Fitting a nanobody to the helices of AdcR

A helical surface that mixes oily side chains with charged ones poses a chemical problem: a binder must cover the greasy parts without cutting charges off from water or a partner. Our target, the transcriptional repressor AdcR from Actinoalloteichus, presents such a surface. All structures and binding effects here are predicted by computer, and none is measured in a laboratory.

The target sequence: MHDETDEVCAVTASMLGIEQGPVSSAIVRVARAHKLLAGSLLTRLGLYPGQEIVLMLLAESGSTSQRDLVNRLGIHPSTVTKTVQRLERAGFICRTRSSRDARVMLVELTEAGSGLLDRLHGVWAELEEQTVAGLSGAERAELLSLLERLERSISTAPAARPSVARSG

The starting nanobody: QVQLQESGGGLVQPGGSLRLSCAASGSTFRLSNMGWYRQVPGKERELVATISGSGSTIFADSARGRFTISRGNAKNTVYLQMNNLKPEDTAVYYCWSQLPLYVGGPTWGQGTQVTVSS

Predicted structure:
């Protein structure tokens, strides 16, 4: 019958979408490898994965409530709280109560946090170079164009609703 | 929250030059990848050139050697200098901005028309 070793089930559960779709499979593998590389580079700045996103959102938005961070990040409020606390302890952000509504906690970058953004720019530059190091300039341009076309195709697909995610 | 405003399009004869500008709002300009795409009506939008926050550039084959891209971080502006223009360069040119990695999708400007009469 179904050989239900976890390895056999894992092959069955993943394979009809990924193994039969070589582009889809490559996207998954590249995304995972890229994320791991990014995390490795971020540790050189003393950042844990996820912290850089909070810093970038604050740079974009300025003083921002924790509720707005939760909404924009789309993750559990307790995760946002832990991330904010860690960044505050590290001196990269500060929290204050809103002068308009003392029930609202606002988060904003400190001078040290703003200074870290320039170093983060170096992380992105290094990540990019390592990611495309094996590609010529012409290949980099073509890849960028193809990836943008794929993203557009996926984002406008009629089945881009949650029910599509269940049909796998 | 980033808003992009293109300018500099217009009508030019073959062999002529134009300089497109894109002013970006927002404090994250220095972190953003910036660039230009173009679109002929009824066709897919295509890459022209990009420039990273560090100044690294990518050019489509059709642009390489004829176009240059630069950024003025003090003015939050990216520029596309287009030389030796050809009729096939006629398109709407869109400014493009993307914060690196995992932070929202790209932002597009409203476009500026470039017309090169044959």
């Amino acid at each position: 019958m179904h050989d239900e070793t976890d390895e056999v089930c894992a092959v069955t559960a993943s394979m009809l979408g990924i193994e039969q779709g070589p582009v889809s499979s490559a996207i998954v593998r590249v995304a995972r490898a890229h994320k791991l590389l990014a995390g490795s580079l971020l540790t050189r700045l003393g950042l844990y994965p996820g912290q850089e996103i909070v810093l970038m959102l604050l740079a974009e938005s300025g003083s921002t409530s924790q509720r707005d961070l939760v909404n924009r990040l789309g993750i559990h409020p307790s995760t946002v709280t832990k991330t904010v606390q860690r960044l505050e302890r590290a001196g990269f952000i500060c929290r204050t109560r809103s002068s308009r509504d003392a029930r609202v906690m606002l988060v904003e970058l400190t001078e040290a946090g703003s200074g870290l953004l320039d170093r983060l720019h170096g992380v992105w530059a290094e990540l990019e170079e390592q990611t495309v190091a094996g590609l010529s300039g012409a290949e980099r341009a073509e890849l960028l164009s193809l990836l943008e076309r794929l993203e557009r195709s996926i984002s406008t697909a009629p089945a881009a609703r949650p029910s599509v995610a269940r049909s796998g | 929250q980033v808003q992009l405003q293109e300018s500099g399009g217009g009508l030019v004869q073959p062999g002529g030059s134009l300089r497109l500008s894109c002013a970006a709002s927002g404090s994250t300009f220095r972190l953003s990848n910036m660039g230009w795409y173009r679109q002929v009506p009824g066709k897919e939008r295509e890459l022209v050139a990009t420039i990273s926050g560090s100044g690294s550039t990518i050019f489509a084959d059709s642009a390489r050697g004829r176009f240059t891209i630069s950024r003025g971080n003090a003015k939050n502006t990216v520029y596309l200098q287009m030389n030796n223009l050809k009729p096939e360069d006629t398109a709407v040119y869109y400014c493009w901005s993307q914060l690196p990695l995992y932070v929202g999708g790209p932002t597009w400007g409203q476009g500026t028309q470039v017309t090169v009469s044959s």

Numbering runs sequentially along each chain, not by an antibody scheme. Every substitution is in the binder, and each candidate is compared with the current lead, the best design so far.

Q: Could L31→F, in CDR1, boost predicted binding?

A: Yes, it likely does. Leucine lies against the target's L117 and H121, and phenylalanine keeps both while reaching W124. Its broad ring probably covers this partly aromatic patch more fully. This candidate becomes the current lead.

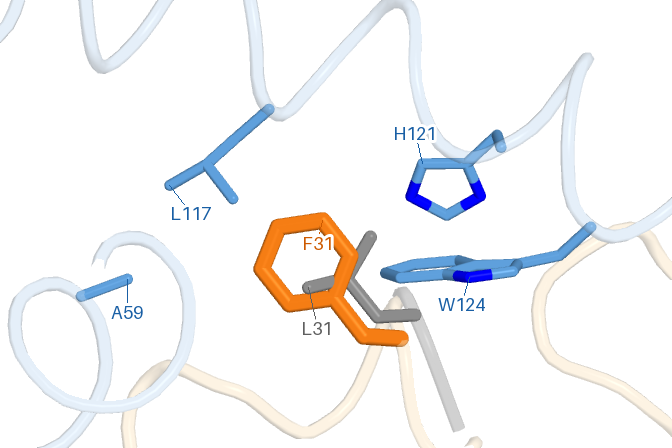
L31→F beside target A59, L117, H121 and W124, with the old side chain gray, the new one orange and target residues blue. Here and below, any dashes link polar atoms that lie close in one sampled model; some don't hold up in repeat predictions, and the text doesn't count them.

Q: Do G53→S and F59→Y, in CDR2, weaken or strengthen the modelled grip?

A: Neither, the predicted grip is essentially unchanged. S53 keeps the backbone hydrogen bond to target H121 and adds another, with no evident benefit. Either ring at 59 only grazes target A141. The current lead stays.

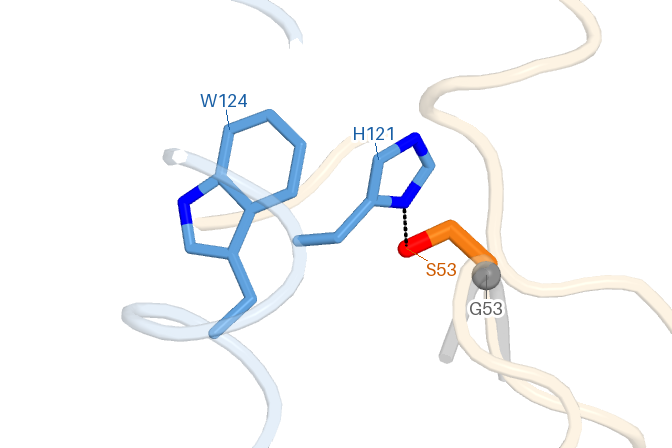
G53→S beside target H121 and W124.

Q: Would you expect P100→Y and L101→D, in CDR3, to help the binder engage?

A: No, they should hinder it greatly. P100 and L101 rest on target W124 and L127 respectively, whereas the candidate cannot be placed reliably. A charge beside leucine may be costly, as may losing proline's rigidity, but the effects cannot be separated.

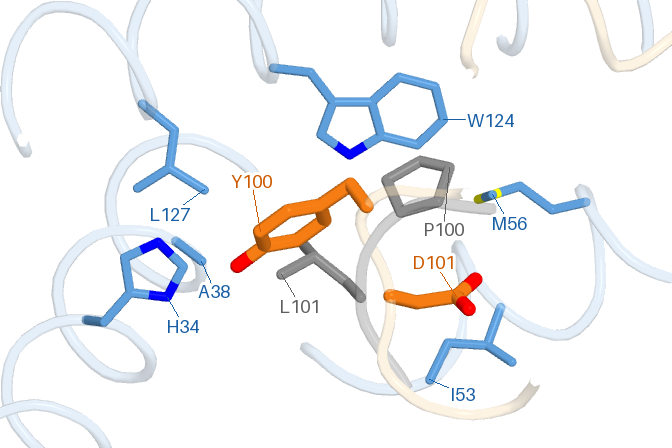
P100→Y and L101→D near target I53, M56, W124 and L127.

Q: Could R30→E in CDR1 and S54→T in CDR2 raise predicted affinity?

A: No, they likely reduce it sharply, and no dependable binding arrangement emerges. In the current lead, R30 forms a salt bridge with target D118, while S54 only skims H121 and A125. Repulsion between the new glutamate and D118 is a plausible cause, though not an isolated one.

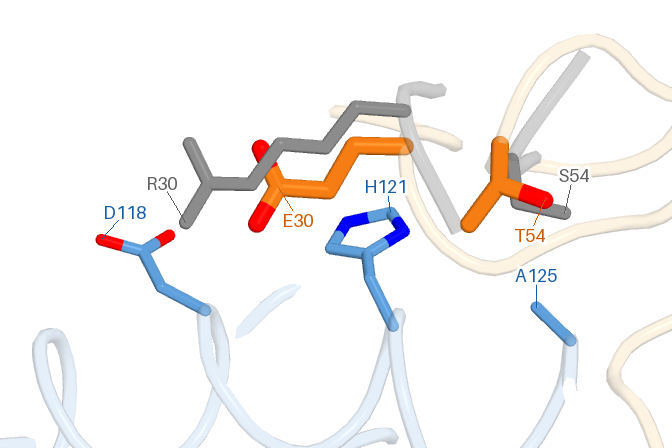
R30→E and S54→T near target D118, H121 and A125.

Q: Is the modelled grip weaker or stronger with I58→V in CDR2 and P100→M in CDR3?

A: It is predicted to be weaker. The shorter V58 keeps target A141 and L144 but loses R140. M100 leaves target W124 for E52, I53 and M56. Binder Y102 gains contact with target K35, including a hydrogen bond, while binder T28 loses A59. The new contacts apparently do not repay the old.

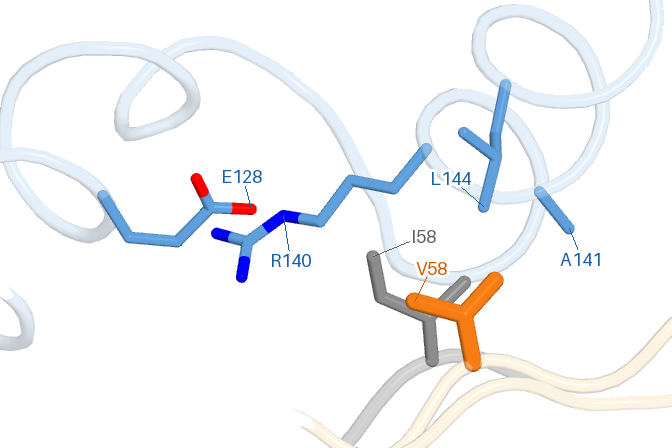
I58→V beside target R140, A141 and L144.

Q: Should F31→Q and G53→N help the binder engage?

A: No, engagement should suffer badly, and the candidate has no trustworthy placement. Polar glutamine probably suits target L117, H121 and W124 less well than a ring does. Asparagine also adds bulk where the binder's backbone bonds to H121, so either change may contribute.

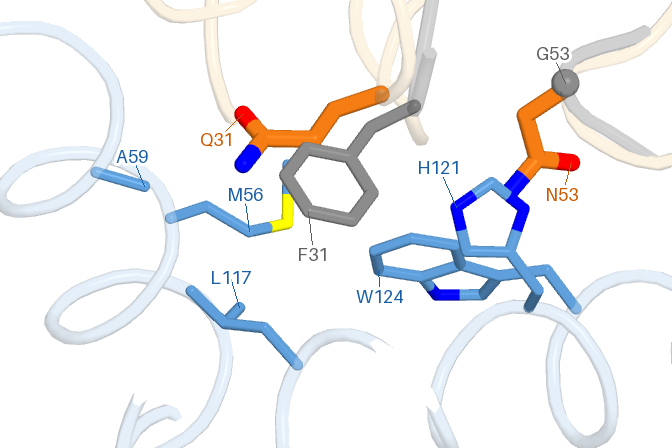
F31→Q and G53→N laid onto the earlier design's pose, near target L117, H121 and W124.

Q: Could F59→L and P100→K boost computed binding?

A: No, binding likely falls steeply, leaving the complex uncertain. F59 hardly meets target A141, whereas P100 sits against W124. That makes a flexible, charged lysine at 100 the likelier culprit, although the pair cannot prove it.

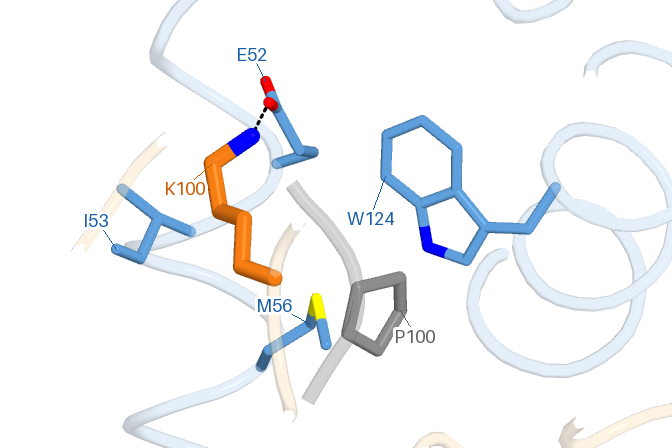
P100→K near target E52, I53, M56 and W124.

Q: Do R30→N and S54→R loosen or tighten the predicted hold?

A: They loosen it greatly in the model, which finds no convincing fit. Neutral asparagine cannot keep the salt bridge to target D118, and arginine may be too large near H121 and A125. A positive charge at 54 does not appear to replace the one at 30.

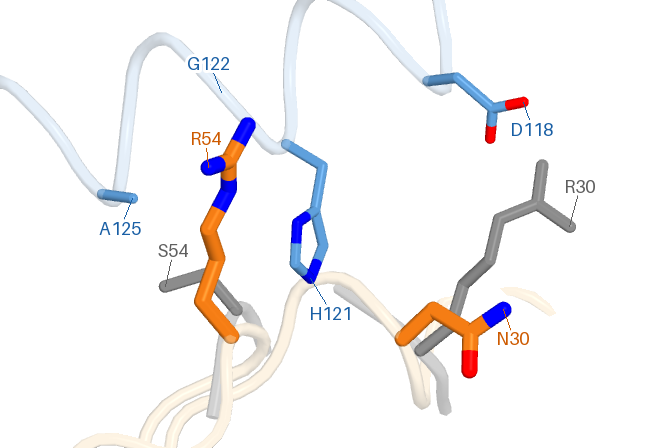
R30→N and S54→R near target D118, H121 and A125.

Q: Would you expect I58→M and L101→I to aid engagement?

A: No, they should hinder it. M58 keeps target R140 and A141 but loses L144, I101 adds W124 to its contact with L127, and framework Y37 of the binder loses a hydrogen bond to target E148. These mixed gains and losses give no clear explanation.

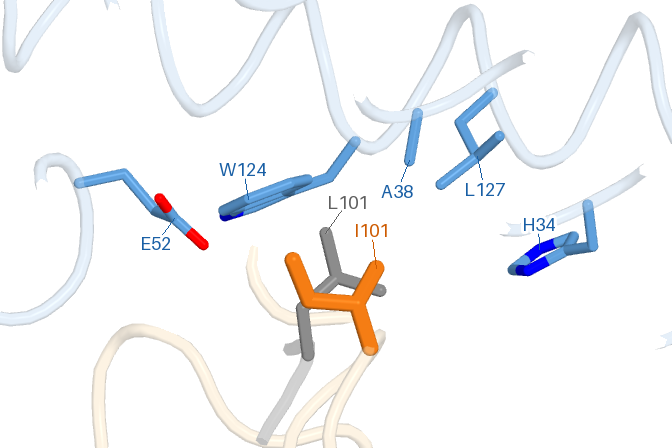
L101→I near target A38, W124 and L127.

Q: Could F31→L and G53→Q improve predicted binding?

A: No, they likely reduce it severely, and no reliable pose results. Position 31 returns to the leucine that met target L117 and H121 but not W124, so only Q53 distinguishes this candidate from the starting design. Since that design does dock in the model, glutamine probably fits poorly beside H121.

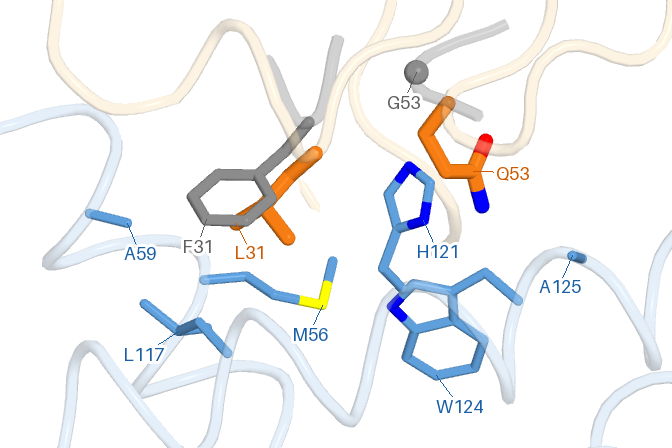
F31→L and G53→Q near target L117, H121, W124 and A125.

Q: Does F31→R alone weaken or strengthen the modelled grip?

A: It weakens the predicted grip drastically. With arginine replacing the ring against target L117, H121 and W124, the binder finds no settled position. Here a single substitution is responsible, suggesting that this patch favors a hydrophobic partner over a charged one.

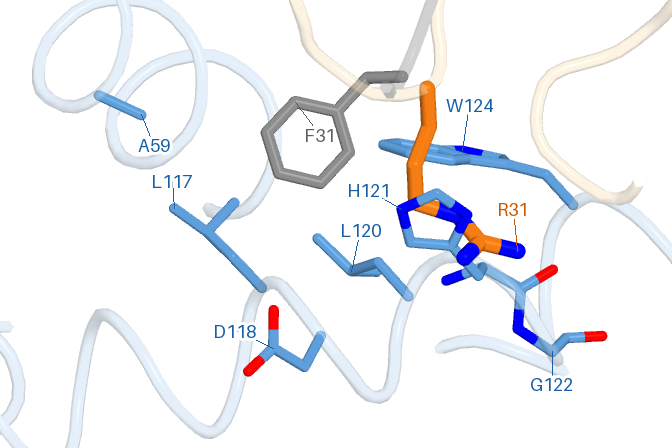
F31→R laid onto the earlier design's pose, near target L117, D118, H121 and W124.

Q: Would you expect R30→P and G53→K to help the binder engage?

A: No, they should hinder it greatly, and the candidate's contacts cannot be assigned with confidence. Proline gives up the salt bridge to target D118 and constrains CDR1, while lysine may crowd H121. Either could account for the loss.

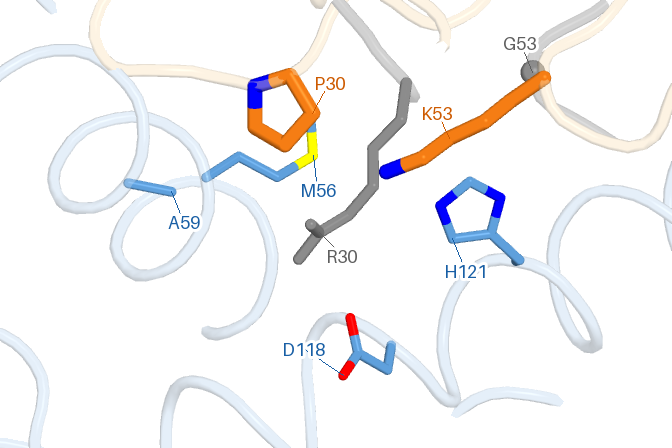
R30→P and G53→K laid onto the earlier design's pose, near target D118 and H121.

Q: Could S27→M in CDR1 and L101→N in CDR3 boost predicted affinity?

A: No, it likely stays level. Position 27 trades a hydrogen bond to the backbone of target A59 for contact with E60, and 101 moves from L127 to W124. Binder R45 gains a salt bridge to target E148, while binder T28, F31 and Y37 lose their respective links to A59, W124 and E148. These shifts may cancel. The current lead still carries only L31→F.

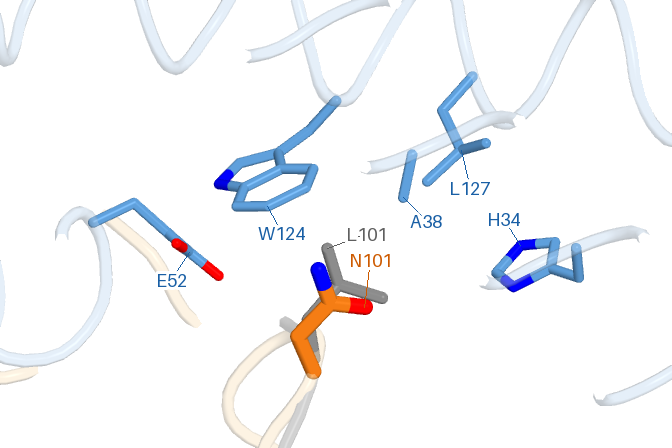
L101→N near target A38, W124 and L127.

Q: Do S27→K and L101→F weaken or strengthen the computed grip?

A: They are predicted to strengthen it. F101 spans target W124 and L127, where leucine meets only L127. K27 gives up serine's bond to target A59 and bonds to E60 through its own backbone. Binder T28 gains hydrogen bonds to E60 and contact with M56, though Y37 loses its bond to E148. Broader aromatic contact and a better seated CDR1 may both contribute, and both substitutions enter the current lead.

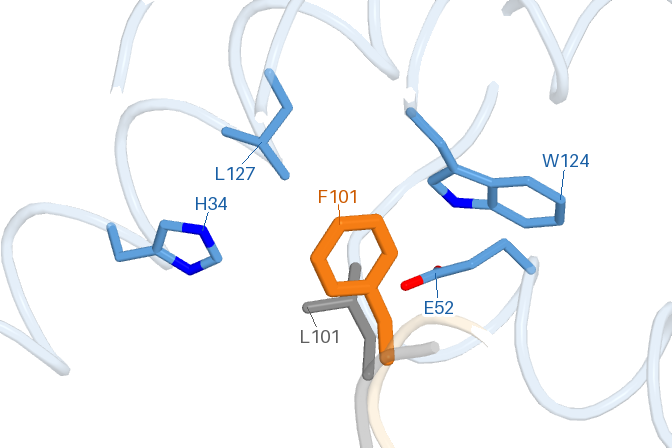
L101→F near target H34, E52, W124 and L127.

Q: Would you expect G26→Y in CDR1 and V103→P in CDR3 to aid engagement?

A: Yes, they should help. Tyrosine lies against target E60, which glycine only brushes. V103 has no consistent target contact, and P103 just grazes I53, so any benefit from proline may come from shaping the loop. The pair is carried forward, with the credit unresolved.

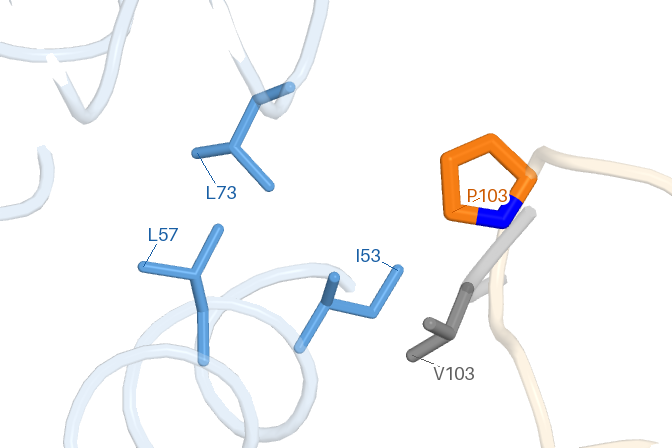
V103→P near target I53, L57 and L73.

Q: Could G53→N and F101→I boost modelled binding?

A: No, they likely reduce it. N53 keeps the backbone bond to target H121 and also rests against that residue. F101 in the current lead touches target A38, W124 and L127, but I101 meets I53 and M56 instead. Leaving that patch is a plausible cause, though asparagine may share the blame.

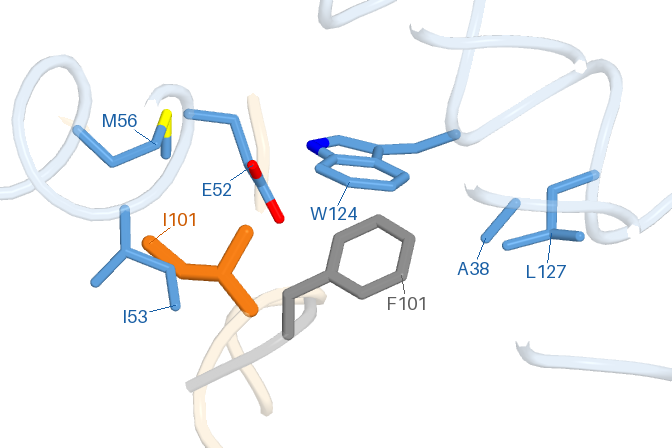
F101→I near target A38, I53, M56, W124 and L127.

Q: Do S54→A and F59→R loosen or tighten the predicted hold?

A: Neither, the modelled hold is about the same. Before and after, 54 only skims target H121 and A125, and 59 scarcely reaches A141. Such marginal contact probably explains the tolerance, and the current lead stays.

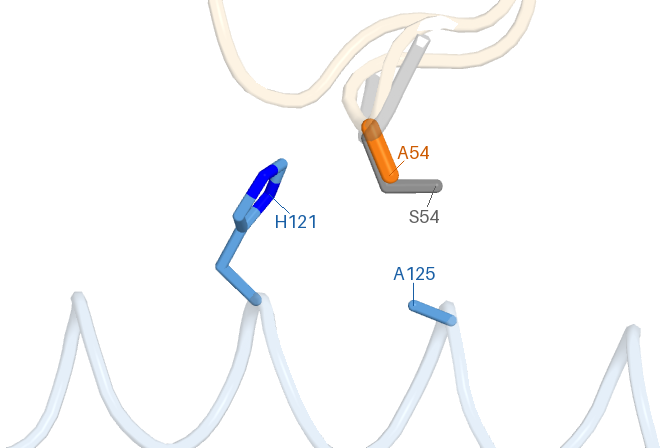
S54→A beside target H121 and A125.

The best design overall carries G26→Y, S27→K, L31→F, L101→F and V103→P. It is predicted to bind far better than the starting nanobody, with moderate confidence in the modelled interface.

Its sequence: QVQLQESGGGLVQPGGSLRLSCAASYKTFRFSNMGWYRQVPGKERELVATISGSGSTIFADSARGRFTISRGNAKNTVYLQMNNLKPEDTAVYYCWSQLPFYPGGPTWGQGTQVTVSS

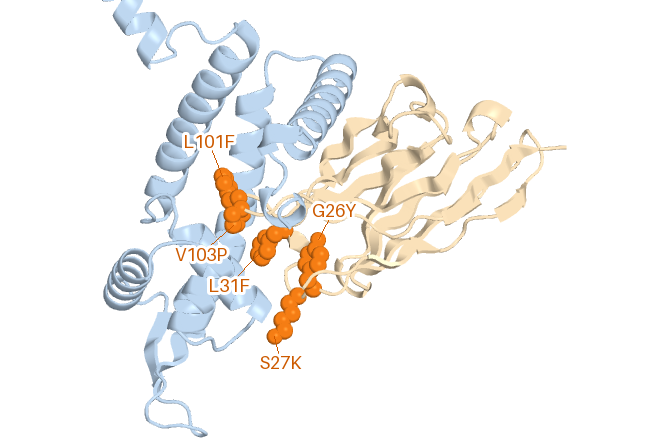
The whole final complex, with the target pale blue, the binder pale orange and side chains that differ from the start as orange spheres.

So what does this target want? The predictions favor aromatic rings at binder positions 31 and 101, both touching target W124. F31 also covers M56, L117 and H121, while F101 reaches A38 and L127. The evidence is cleanest at 31, the only position changed alone. Around this core, the favored binder keeps proline at 100 against W124, arginine at 30 paired with D118, and isoleucine at 58 against R140 and A141. Binder Y26, K27 and T28 gather around target E60, and framework Y37 and L47 add contacts with E148, A141 and L144.

The predictions also favor a small residue, glycine or serine, at binder position 53. They argue against arginine at 31 and, on the weaker evidence of paired substitutions, against glutamine at 31, aspartate or isoleucine at 101, and replacing R30, I58 or P100. Positions 27 and 59 appear more forgiving.